# Reshaping an antibody Fv against a putative quinol monooxygenase

The starting design is an antibody Fv set against a putative quinol monooxygenase from Paenibacillaceae, possibly one domain of the full protein. All structures here are computed, so every effect on binding is a prediction rather than a measurement.

Target sequence: MIIIHAHLIIKPDQREQFLTHAREVTKHSRAESGNISYGFFESTEYENSFVVLEKWEDQAAIDYHVKTPHFVEFMQSVQELLAEPTHPEIFHVTPKPS

Starting design: VH: EVQLQESGPSLVKPSQTLSLTCSVTGDTRFSFIWSWIRKFPGNKLEYMGYIFSGDSTDYHPSLKSRISITRDTSKNQYYLQLNSVTTEDTATYYCASVINMVWGAGTTVTVSS VL: DIVLTQSPATLSVTPGDSVSLSCRASQSVDKYLHWYQQKSHESPRLLIKYASKLVSGIPSRFSGSGSGTDFTLSINSVETEDFGMYFCQQVDVALSTFGGGTKLEIK

Predicted starting complex, target first:
Amino acid sequence: MIIIHAHLIIKPDQREQFLTHAREVTKHSRAESGNISYGFFESTEYENSFVVLEKWEDQAAIDYHVKTPHFVEFMQSVQELLAEPTHPEIFHVTPKPS
Amino acid sequence: EVQLQESGPSLVKPSQTLSLTCSVTGDTRFSFIWSWIRKFPGNKLEYMGYIFSGDSTDYHPSLKSRISITRDTSKNQYYLQLNSVTTEDTATYYCASVINMVWGAGTTVTVSS
Amino acid sequence: DIVLTQSPATLSVTPGDSVSLSCRASQSVDKYLHWYQQKSHESPRLLIKYASKLVSGIPSRFSGSGSGTDFTLSINSVETEDFGMYFCQQVDVALSTFGGGTKLEIK
């Protein structure tokens, strides 16, 4: 299982445009067979400070995801909306036994 | 704010390997997908292949047996190797960032004896 | 492969004319089509992304329309700097493909 966190700080005047793109990419990403979860969350302290939290089955699921038109379109759009550069964090994890 | 520049030989003999370098400057933090494209005499454009984050690749089926796209992230460079070239590989070759939607200026390669 | 057929192959016009260039896909590509301009000895210049979104810095006389299999690039009142080659590109499936181009030339 692979977890991805990416932090995004959005320009003040670009919030609604960002949310439109975020909803679209979330919908299509959740429809991918290799996606376990996908969602955007906003900081309780800082307006327009978001994190996308993603869980994927394996590397093959991520390799498929980055080739999709919804991922490519989102990544192209987000560059224009960011107030600051962002870095994704990628974690290879083994879930705790239940 | 991303700039790409192709470099390599302008003349290659048939049966040899064509090797090109794409040098990248600027902010590459969103640049997860890089490609090589070529334009033939007569203005046909062909995507040759892609390299993704994590070094996975996806190649045009007609080139798959003789193409290699690699990278060196420490140098911000992307490489094209095309083995066993023929005169039909004469083209202008471009590197591009898919995410930044930016193309290099192109480099013309002639395959001739 | 998704085949993109552009028509006409050549379009001869006088500056000030309005024109439409066609791109037809062999299967639906939804909105995932881009339009480029290429002048001699230059790299392709992106004009329209995702069928209808005008790229920043491109003059508003350029517009795109269509979805699925039929797409149109329109130029309202052609200017002398607009002459050159125009290509469509599908970006719906991995290993993108290009149309054969339309040459826009002065009459």
């Amino acid at each position: 299982m692979i977890i991805i966190h990416a932090h995004l700080i959005i320009k003040p005047d670009q919030r609604e445009q960002f949310l439109t793109h975020a909803r679209e990419v979330t919908k299509h990403s959740r429809a991918e067979s290799g996606n376990i979860s996908y969602g955007f969350f906003e900081s309780t302290e800082y307006e327009n400070s978001f994190v996308v939290l993603e869980k994927w089955e394996d590397q093959a699921a991520i390799d498929y995801h980055v080739k999709t038109p919804h991922f490519v379109e989102f990544m192209q759009s987000v560059q224009e909306l960011l107030a600051e550069p962002t870095h994704p964090e990628i974690f290879h994890v083994t879930p705790k036994p239940s | 704010e991303v700039q790409l520049q192709e470099s390599g030989p302008s003349l290659v003999k048939p049966s040899q390997t064509l090797s090109l370098t794409c040098s990248v400057t600027g902010d590459t933090r969103f640049s997860f997908i890089w490609s090589w494209i070529r334009k033939f005499p007569g203005n046909k454009l062909e995507y040759m292949g892609y390299i993704f984050s994590g070094d996975s690749t996806d190649y045009h089926p007609s080139l798959k047996s003789r193409i290699s796209i690699t990278r060196d992230t420490s140098k911000n460079q992307y490489y094209l190797q095309l083995n066993s070239v023929t005169t039909e590989d004469t083209a202008t070759y471009y590197c591009a960032s898919v995410i930044n939607m930016v193309w290099g200026a192109g480099t013309t390669v002639t395959v001739s004896s | 492969d998704i085949v993109l057929t552009q028509s006409p192959a050549t379009l001869s016009v006088t500056p000030g004319d309005s024109v439409s260039l066609s791109c037809r896909a062999s299967q639906s590509v939804d909105k995932y089509l881009h339009w480029y301009q290429q002048k001699s000895h230059e790299s392709p210049r992106l004009l329209i992304k995702y069928a209808s979104k005008l790229v920043s810095g491109i003059p508003s006389r350029f517009s795109g329309s269509g979805s699925g299999t039929d797409f149109t690039l329109s130029i309202n009142s052609v200017e002398t700097e607009d002459f050159g080659m125009y290509f469509c590109q599908q970006v719906d499936v991995a290993l993108s493909t290009f149309g054969g181009g339309t040459k826009l030339e002065i009459k």

Numbering runs sequentially along each chain. Binder residues carry VH or VL, and unprefixed residues belong to the target.

The Fv sits on a largely helical surface. In CDR-H3, VH Ile99 rests against Val72 and Met75, VH Met101 lies along Gln76, and the loop hydrogen-bonds to Gln76 and Gln79. In CDR-H1, VH Phe32 meets Met75, while VH Arg29 and VH Phe30 reach the loop around Leu82 and Pro85. VH Phe52 leans on Lys67. On the other side, VL Tyr32 covers Pro69, VL Tyr50 meets Glu73 and Gln76, VL Lys31 and VL Lys53 pair with Glu73, and VL Lys49 pairs with Glu80.

## Step 1: VL Y50T

Swapping VL Y50T in CDR-L2 is predicted to destabilize the complex. Tyrosine lies against Glu73 and hydrogen-bonds to Gln76, whereas threonine keeps only the Glu73 contact. Its hydroxyl probably sits too close to the backbone to reach Gln76.

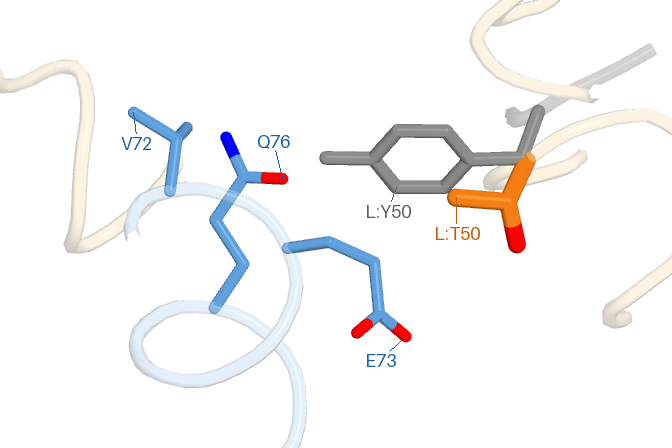
VL Y50T beside Val72, Glu73 and Gln76, with the old side chain gray, the new one orange and target residues blue. Throughout, dashed lines are the polar contacts of just the one model drawn; the text counts only contacts that most of the models share.

## Step 2: VH F32R

VH F32R, in CDR-H1, is predicted to be severely damaging. Phenylalanine nestles against Met75, but with arginine the Fv cannot be placed reliably. A charged group likely suits this nonpolar patch poorly.

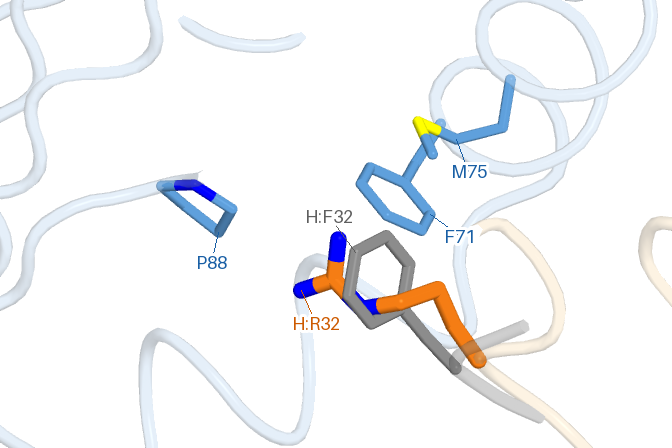
VH F32R near Phe71, Met75 and Pro88.

## Step 3: VL Y32F

The CDR-L1 swap VL Y32F is predicted to be damaging. Either ring covers Pro69, yet elsewhere VH Phe52 leaves Lys67 and the bridge from VL Lys49 to Glu80 breaks. The hydroxyl may help seat the Fv, though the local contacts do not show how.

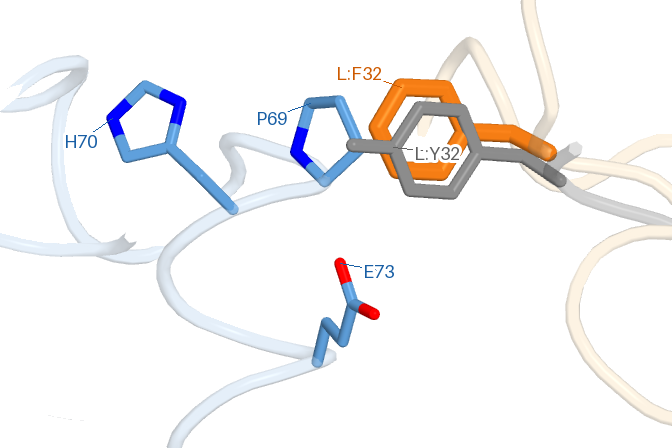
VL Y32F with Pro69, His70 and Glu73.

## Step 4: VH F32I/D58L

Together, VH F32I/D58L are predicted to destabilize the complex. In CDR-H1, isoleucine contacts Phe71 instead of Met75. In CDR-H2, aspartate grazes Lys67, while leucine finds no lasting partner and removes a complementary charge. Either swap could be responsible.

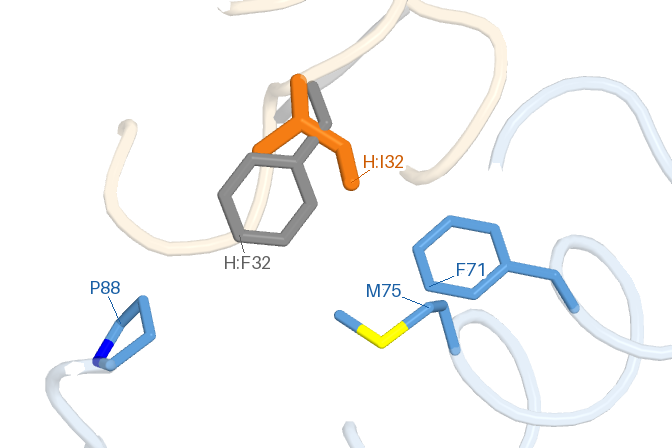
VH F32I near Phe71, Met75 and Pro88.

## Step 5: VH S53P/S56K

The CDR-H2 pair VH S53P/S56K is predicted to stabilize the complex. VH Ser53 has no steady contact, and proline brushes Val66. VH Ser56 only skims Asp63, where lysine forms a salt bridge. VH Phe30 also picks up Met75, while VL Lys49 releases Glu80.

Charge pairing and a stiffer loop are both plausible causes, and this step cannot separate them. Both swaps enter the parent sequence.

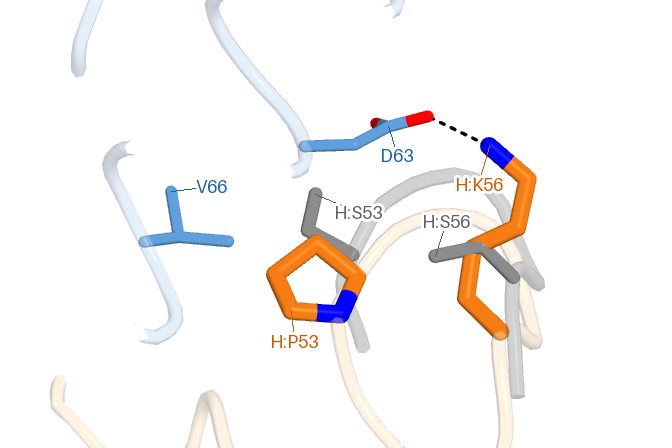
VH S53P/S56K beside Asp63 and Val66.

## Step 6: VH I33F

With VH I33F in CDR-H1, the swap is predicted to be damaging. Isoleucine lightly touches Val66 and Val72, and phenylalanine presses more firmly on Val72. That closer contact does not explain the loss, although the ring may crowd its neighbours.

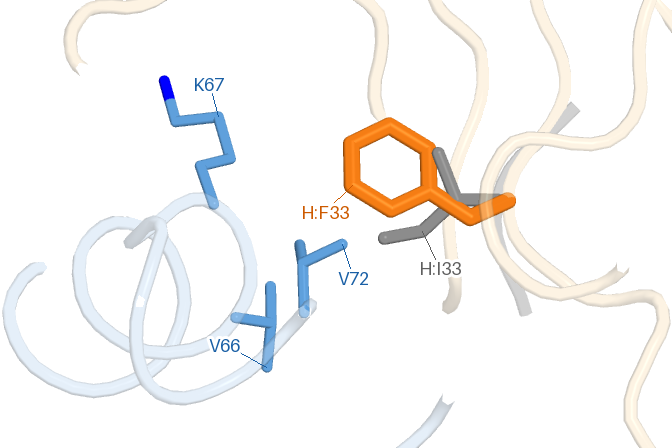
VH I33F with Val66, Lys67 and Val72.

## Step 7: VH V98I

VH V98I in CDR-H3 is predicted to be tolerated, with no clear change. Both residues hydrogen-bond to Gln76 through the backbone, an interaction that an extra side-chain carbon need not disturb. The parent sequence keeps valine.

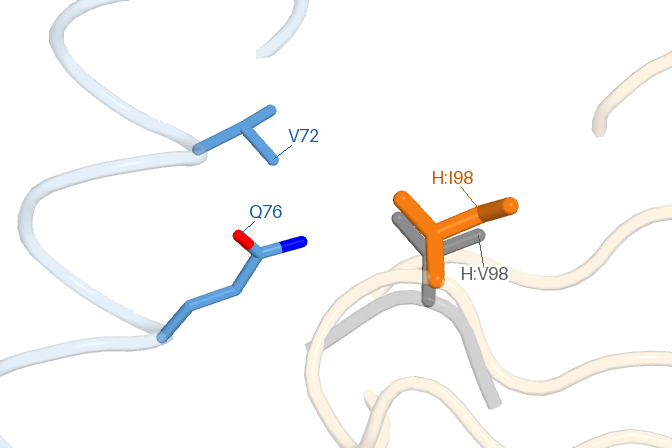
VH V98I near Val72 and Gln76.

## Step 8: VH I33F with VL D92F

Combining VH I33F with the CDR-L3 swap VL D92F is predicted to be neutral, and neither is kept. VH Phe33 trades isoleucine's light contacts for firmer ones with Lys67 and Val72, while VL Phe92 skims Pro69 just as aspartate does. VH Phe52 gains Asp63 and Val66, and VL Ala94 gains Lys67, but a salt bridge that VH Asp58 makes to Lys67 in the parent sequence disappears. Comparison with step 6 suggests that the VL swap offsets the VH swap.

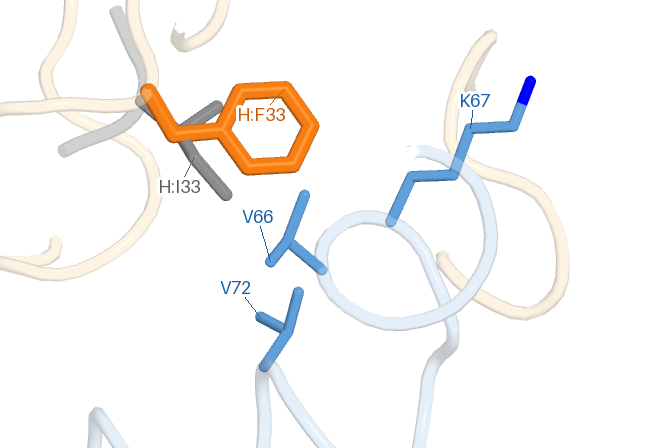
VH I33F against Val66, Lys67 and Val72.

## Step 9: VH F30L with VL Y32G

VH F30L with VL Y32G is predicted to destabilize the complex greatly. In the parent sequence, the CDR-H1 ring spans Met75, Gln79 and Leu82, and the CDR-L1 ring covers Pro69. Without them, no dependable binding orientation emerges. Lost aromatic surface is a likely cause, but the blame cannot be apportioned.

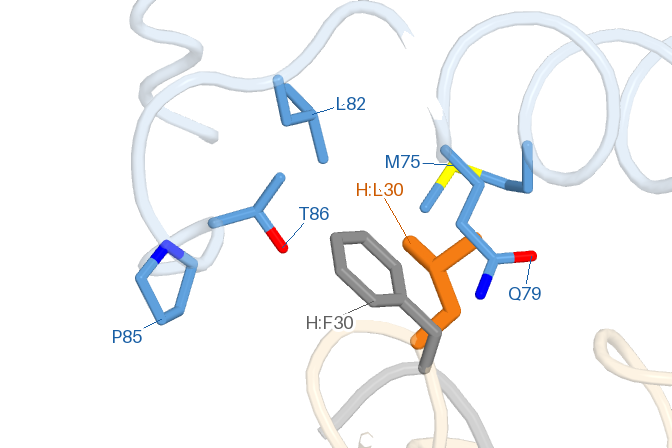
VH F30L near Met75, Gln79, Leu82, Pro85 and Thr86.

## Step 10: VL V93E

In CDR-L3, VL V93E is predicted to leave stability essentially unchanged. Neither side chain holds a contact with the target, which probably explains why the added charge matters so little. Valine stays.

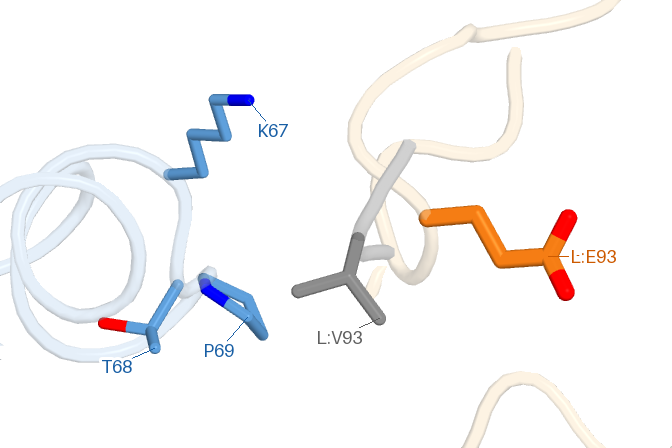
VL V93E near Lys67, Thr68 and Pro69.

## Step 11: VH N100Q

The CDR-H3 swap VH N100Q is predicted to be tolerated, without gain. Asparagine hydrogen-bonds to Gln79, whereas the longer glutamine merely grazes it, so this particular bond appears dispensable. The parent sequence retains asparagine.

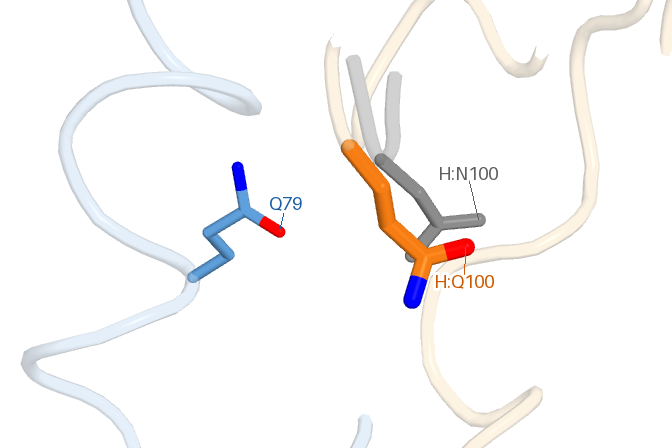
VH N100Q beside Gln79.

## Step 12: VL V91I

VL V91I, also a one-carbon extension, is predicted to be damaging. Both residues make only glancing contact with Pro69 from CDR-L3, so the interface offers no explanation. Crowding within the Fv is one possibility.

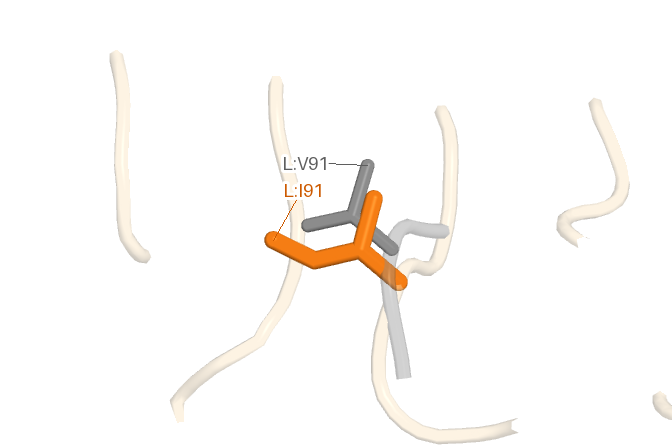
VL V91I, with no target residue close enough to be drawn.

## Step 13: VH I33F/M101L

The pair VH I33F/M101L is predicted to destabilize the complex. VH Phe33 again meets Lys67 and Val72, and in CDR-H3 leucine preserves methionine's contact with Gln76. Since VH I33F alone is also unfavorable, it may account for the loss, with leucine providing no rescue.

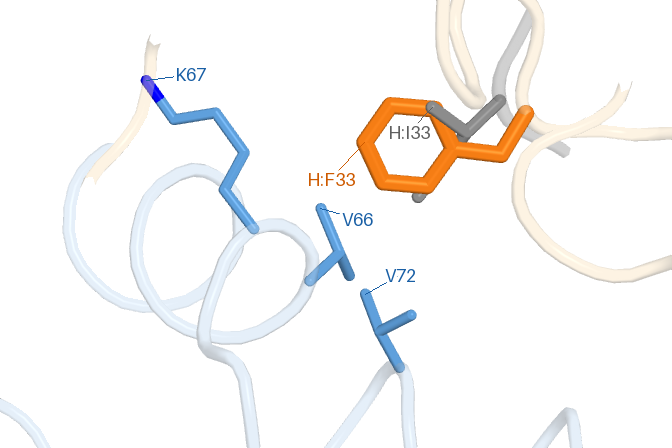
VH I33F alongside Val66, Lys67 and Val72.

## Step 14: VH F52L

Little changes with VH F52L, a CDR-H2 swap that is predicted to be tolerated but is not kept. The ring rests on Lys67, while leucine only brushes Lys67 and Asp63. VH Asp58 loses its bridge to Lys67 as VL Ala94 moves against that lysine, so the changes may balance.

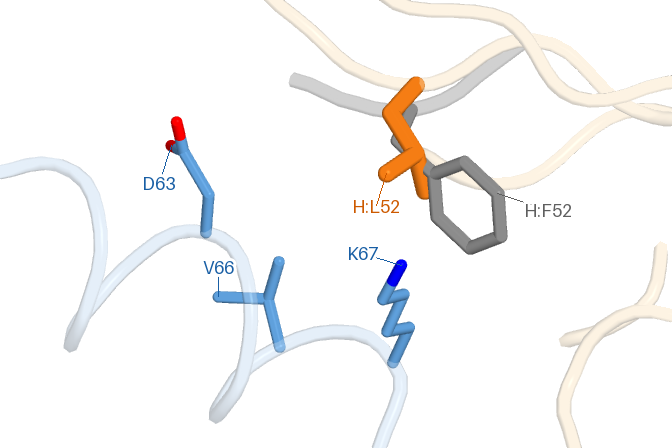
VH F52L with Asp63, Val66 and Lys67.

## Step 15: VH K56F with VL Y32R

Pairing VH K56F with VL Y32R is predicted to be highly damaging. In CDR-H2, phenylalanine lies across Asp63, Val66 and Lys67 but gives up the Asp63 salt bridge. In CDR-L1, arginine keeps the Pro69 contact and pairs with Glu73.

VL His34 gains a hydrogen bond to Gln76 and VL Lys49 regains Glu80. However, VL Lys31 and VL Lys53 both lose Glu73, and VH Asp58 loses Lys67. The new contacts seem a poor trade for the existing charge network, though neither swap is isolated.

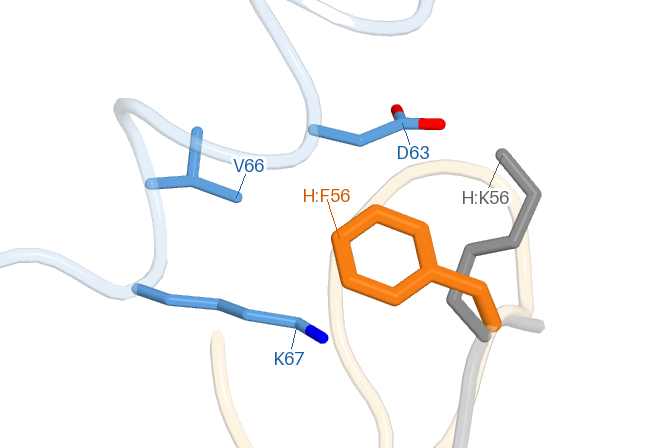
VH K56F against Asp63, Val66 and Lys67.

## Step 16: VH F32Q with VL Y50F

VH F32Q with VL Y50F is predicted to destabilize the complex sharply. Glutamine in CDR-H1 only just reaches Met75, and phenylalanine in CDR-L2 keeps Glu73 but cannot hydrogen-bond to Gln76. VH Ile99 shifts from Val72 to Gln76, VH Phe30 loses Met75, and VL Lys53 loses Glu73. Both swaps echo steps 1 and 2, so both may contribute.

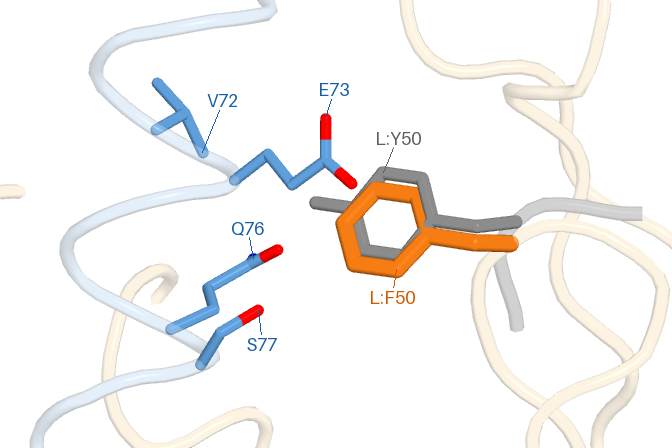
VL Y50F near Val72, Glu73, Gln76 and Ser77.

## Step 17: VL D92F

On its own, VL D92F is predicted to be advantageous, and it joins the parent sequence. The CDR-L3 residue skims Pro69 before and after, and VL Lys53 loses its bridge to Glu73, so the contacts do not account for the gain. Removing a negative charge beside the nonpolar proline might help.

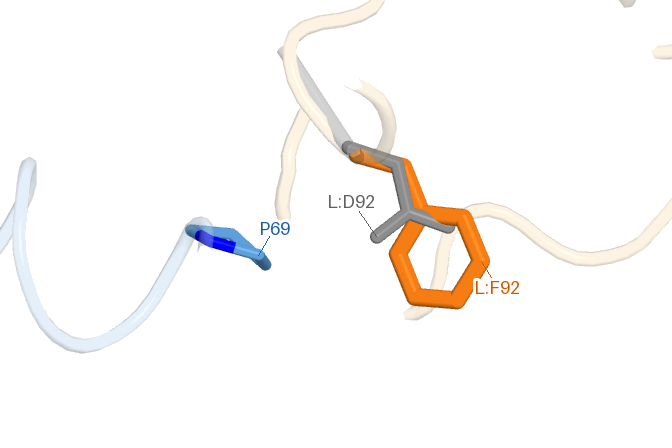
VL D92F beside Pro69.

## Step 18: VH F32L

VH F32L is predicted to be tolerated, with no real improvement, so phenylalanine remains. The CDR-H1 ring now contacts both Phe71 and Met75, and leucine keeps only Phe71. Nonpolar character seems to matter more here than aromaticity, which leaves the role of isoleucine in step 4 unresolved.

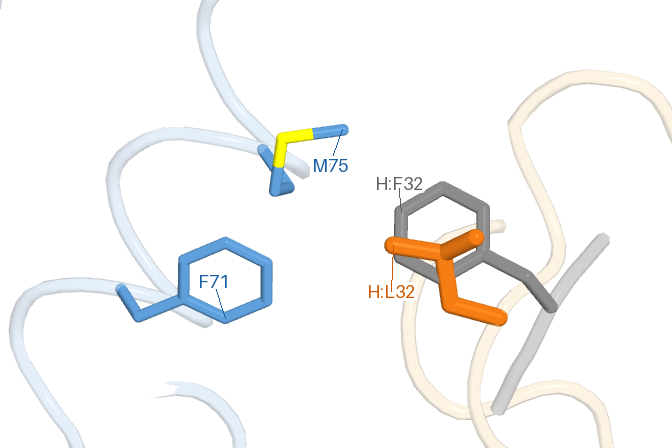
VH F32L with Phe71 and Met75.

## What this target wants

The best design carries VH S53P/S56K and VL D92F, and is predicted to form a much more stable complex than the starting Fv, with a confidently modelled interface.

Final design: VH: EVQLQESGPSLVKPSQTLSLTCSVTGDTRFSFIWSWIRKFPGNKLEYMGYIFPGDKTDYHPSLKSRISITRDTSKNQYYLQLNSVTTEDTATYYCASVINMVWGAGTTVTVSS VL: DIVLTQSPATLSVTPGDSVSLSCRASQSVDKYLHWYQQKSHESPRLLIKYASKLVSGIPSRFSGSGSGTDFTLSINSVETEDFGMYFCQQVFVALSTFGGGTKLEIK

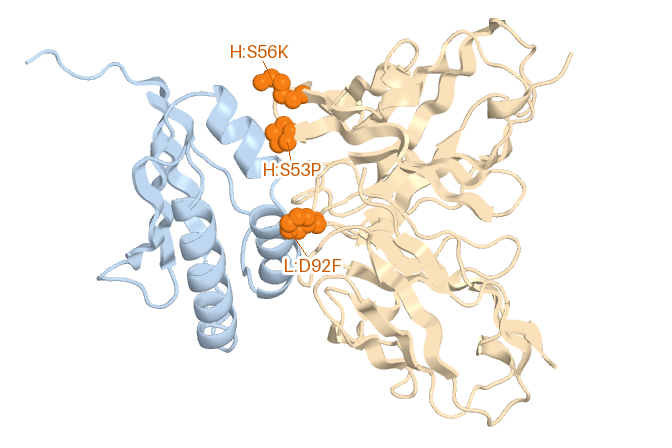
The whole final complex, with the target pale blue, the binder pale orange and side chains that differ from the start as orange spheres.

The predictions favor nonpolar side chains over Phe71, Val72, Met75 and Leu82, supplied by VH Phe30, VH Ile99 and either phenylalanine or leucine at VH position 32. They favor tyrosine at VL position 32 over Pro69, and at VL position 50, where it hydrogen-bonds to Gln76. The CDR-H3 backbone adds hydrogen bonds to Gln76 and Gln79.

Around this core, the preferred design matches charges: VH Lys56 with Asp63, VH Asp58 with Lys67, and VL Lys31 with Glu73. It also has proline at VH position 53, tested only alongside the lysine, and phenylalanine rather than aspartate at VL position 92. VH positions 52, 98 and 100 and VL position 93 accept the substitutions tried.

The predictions argue against charged, and probably polar, residues at VH position 32, against removing either VL tyrosine, and against extra bulk at VH position 33 or VL position 91.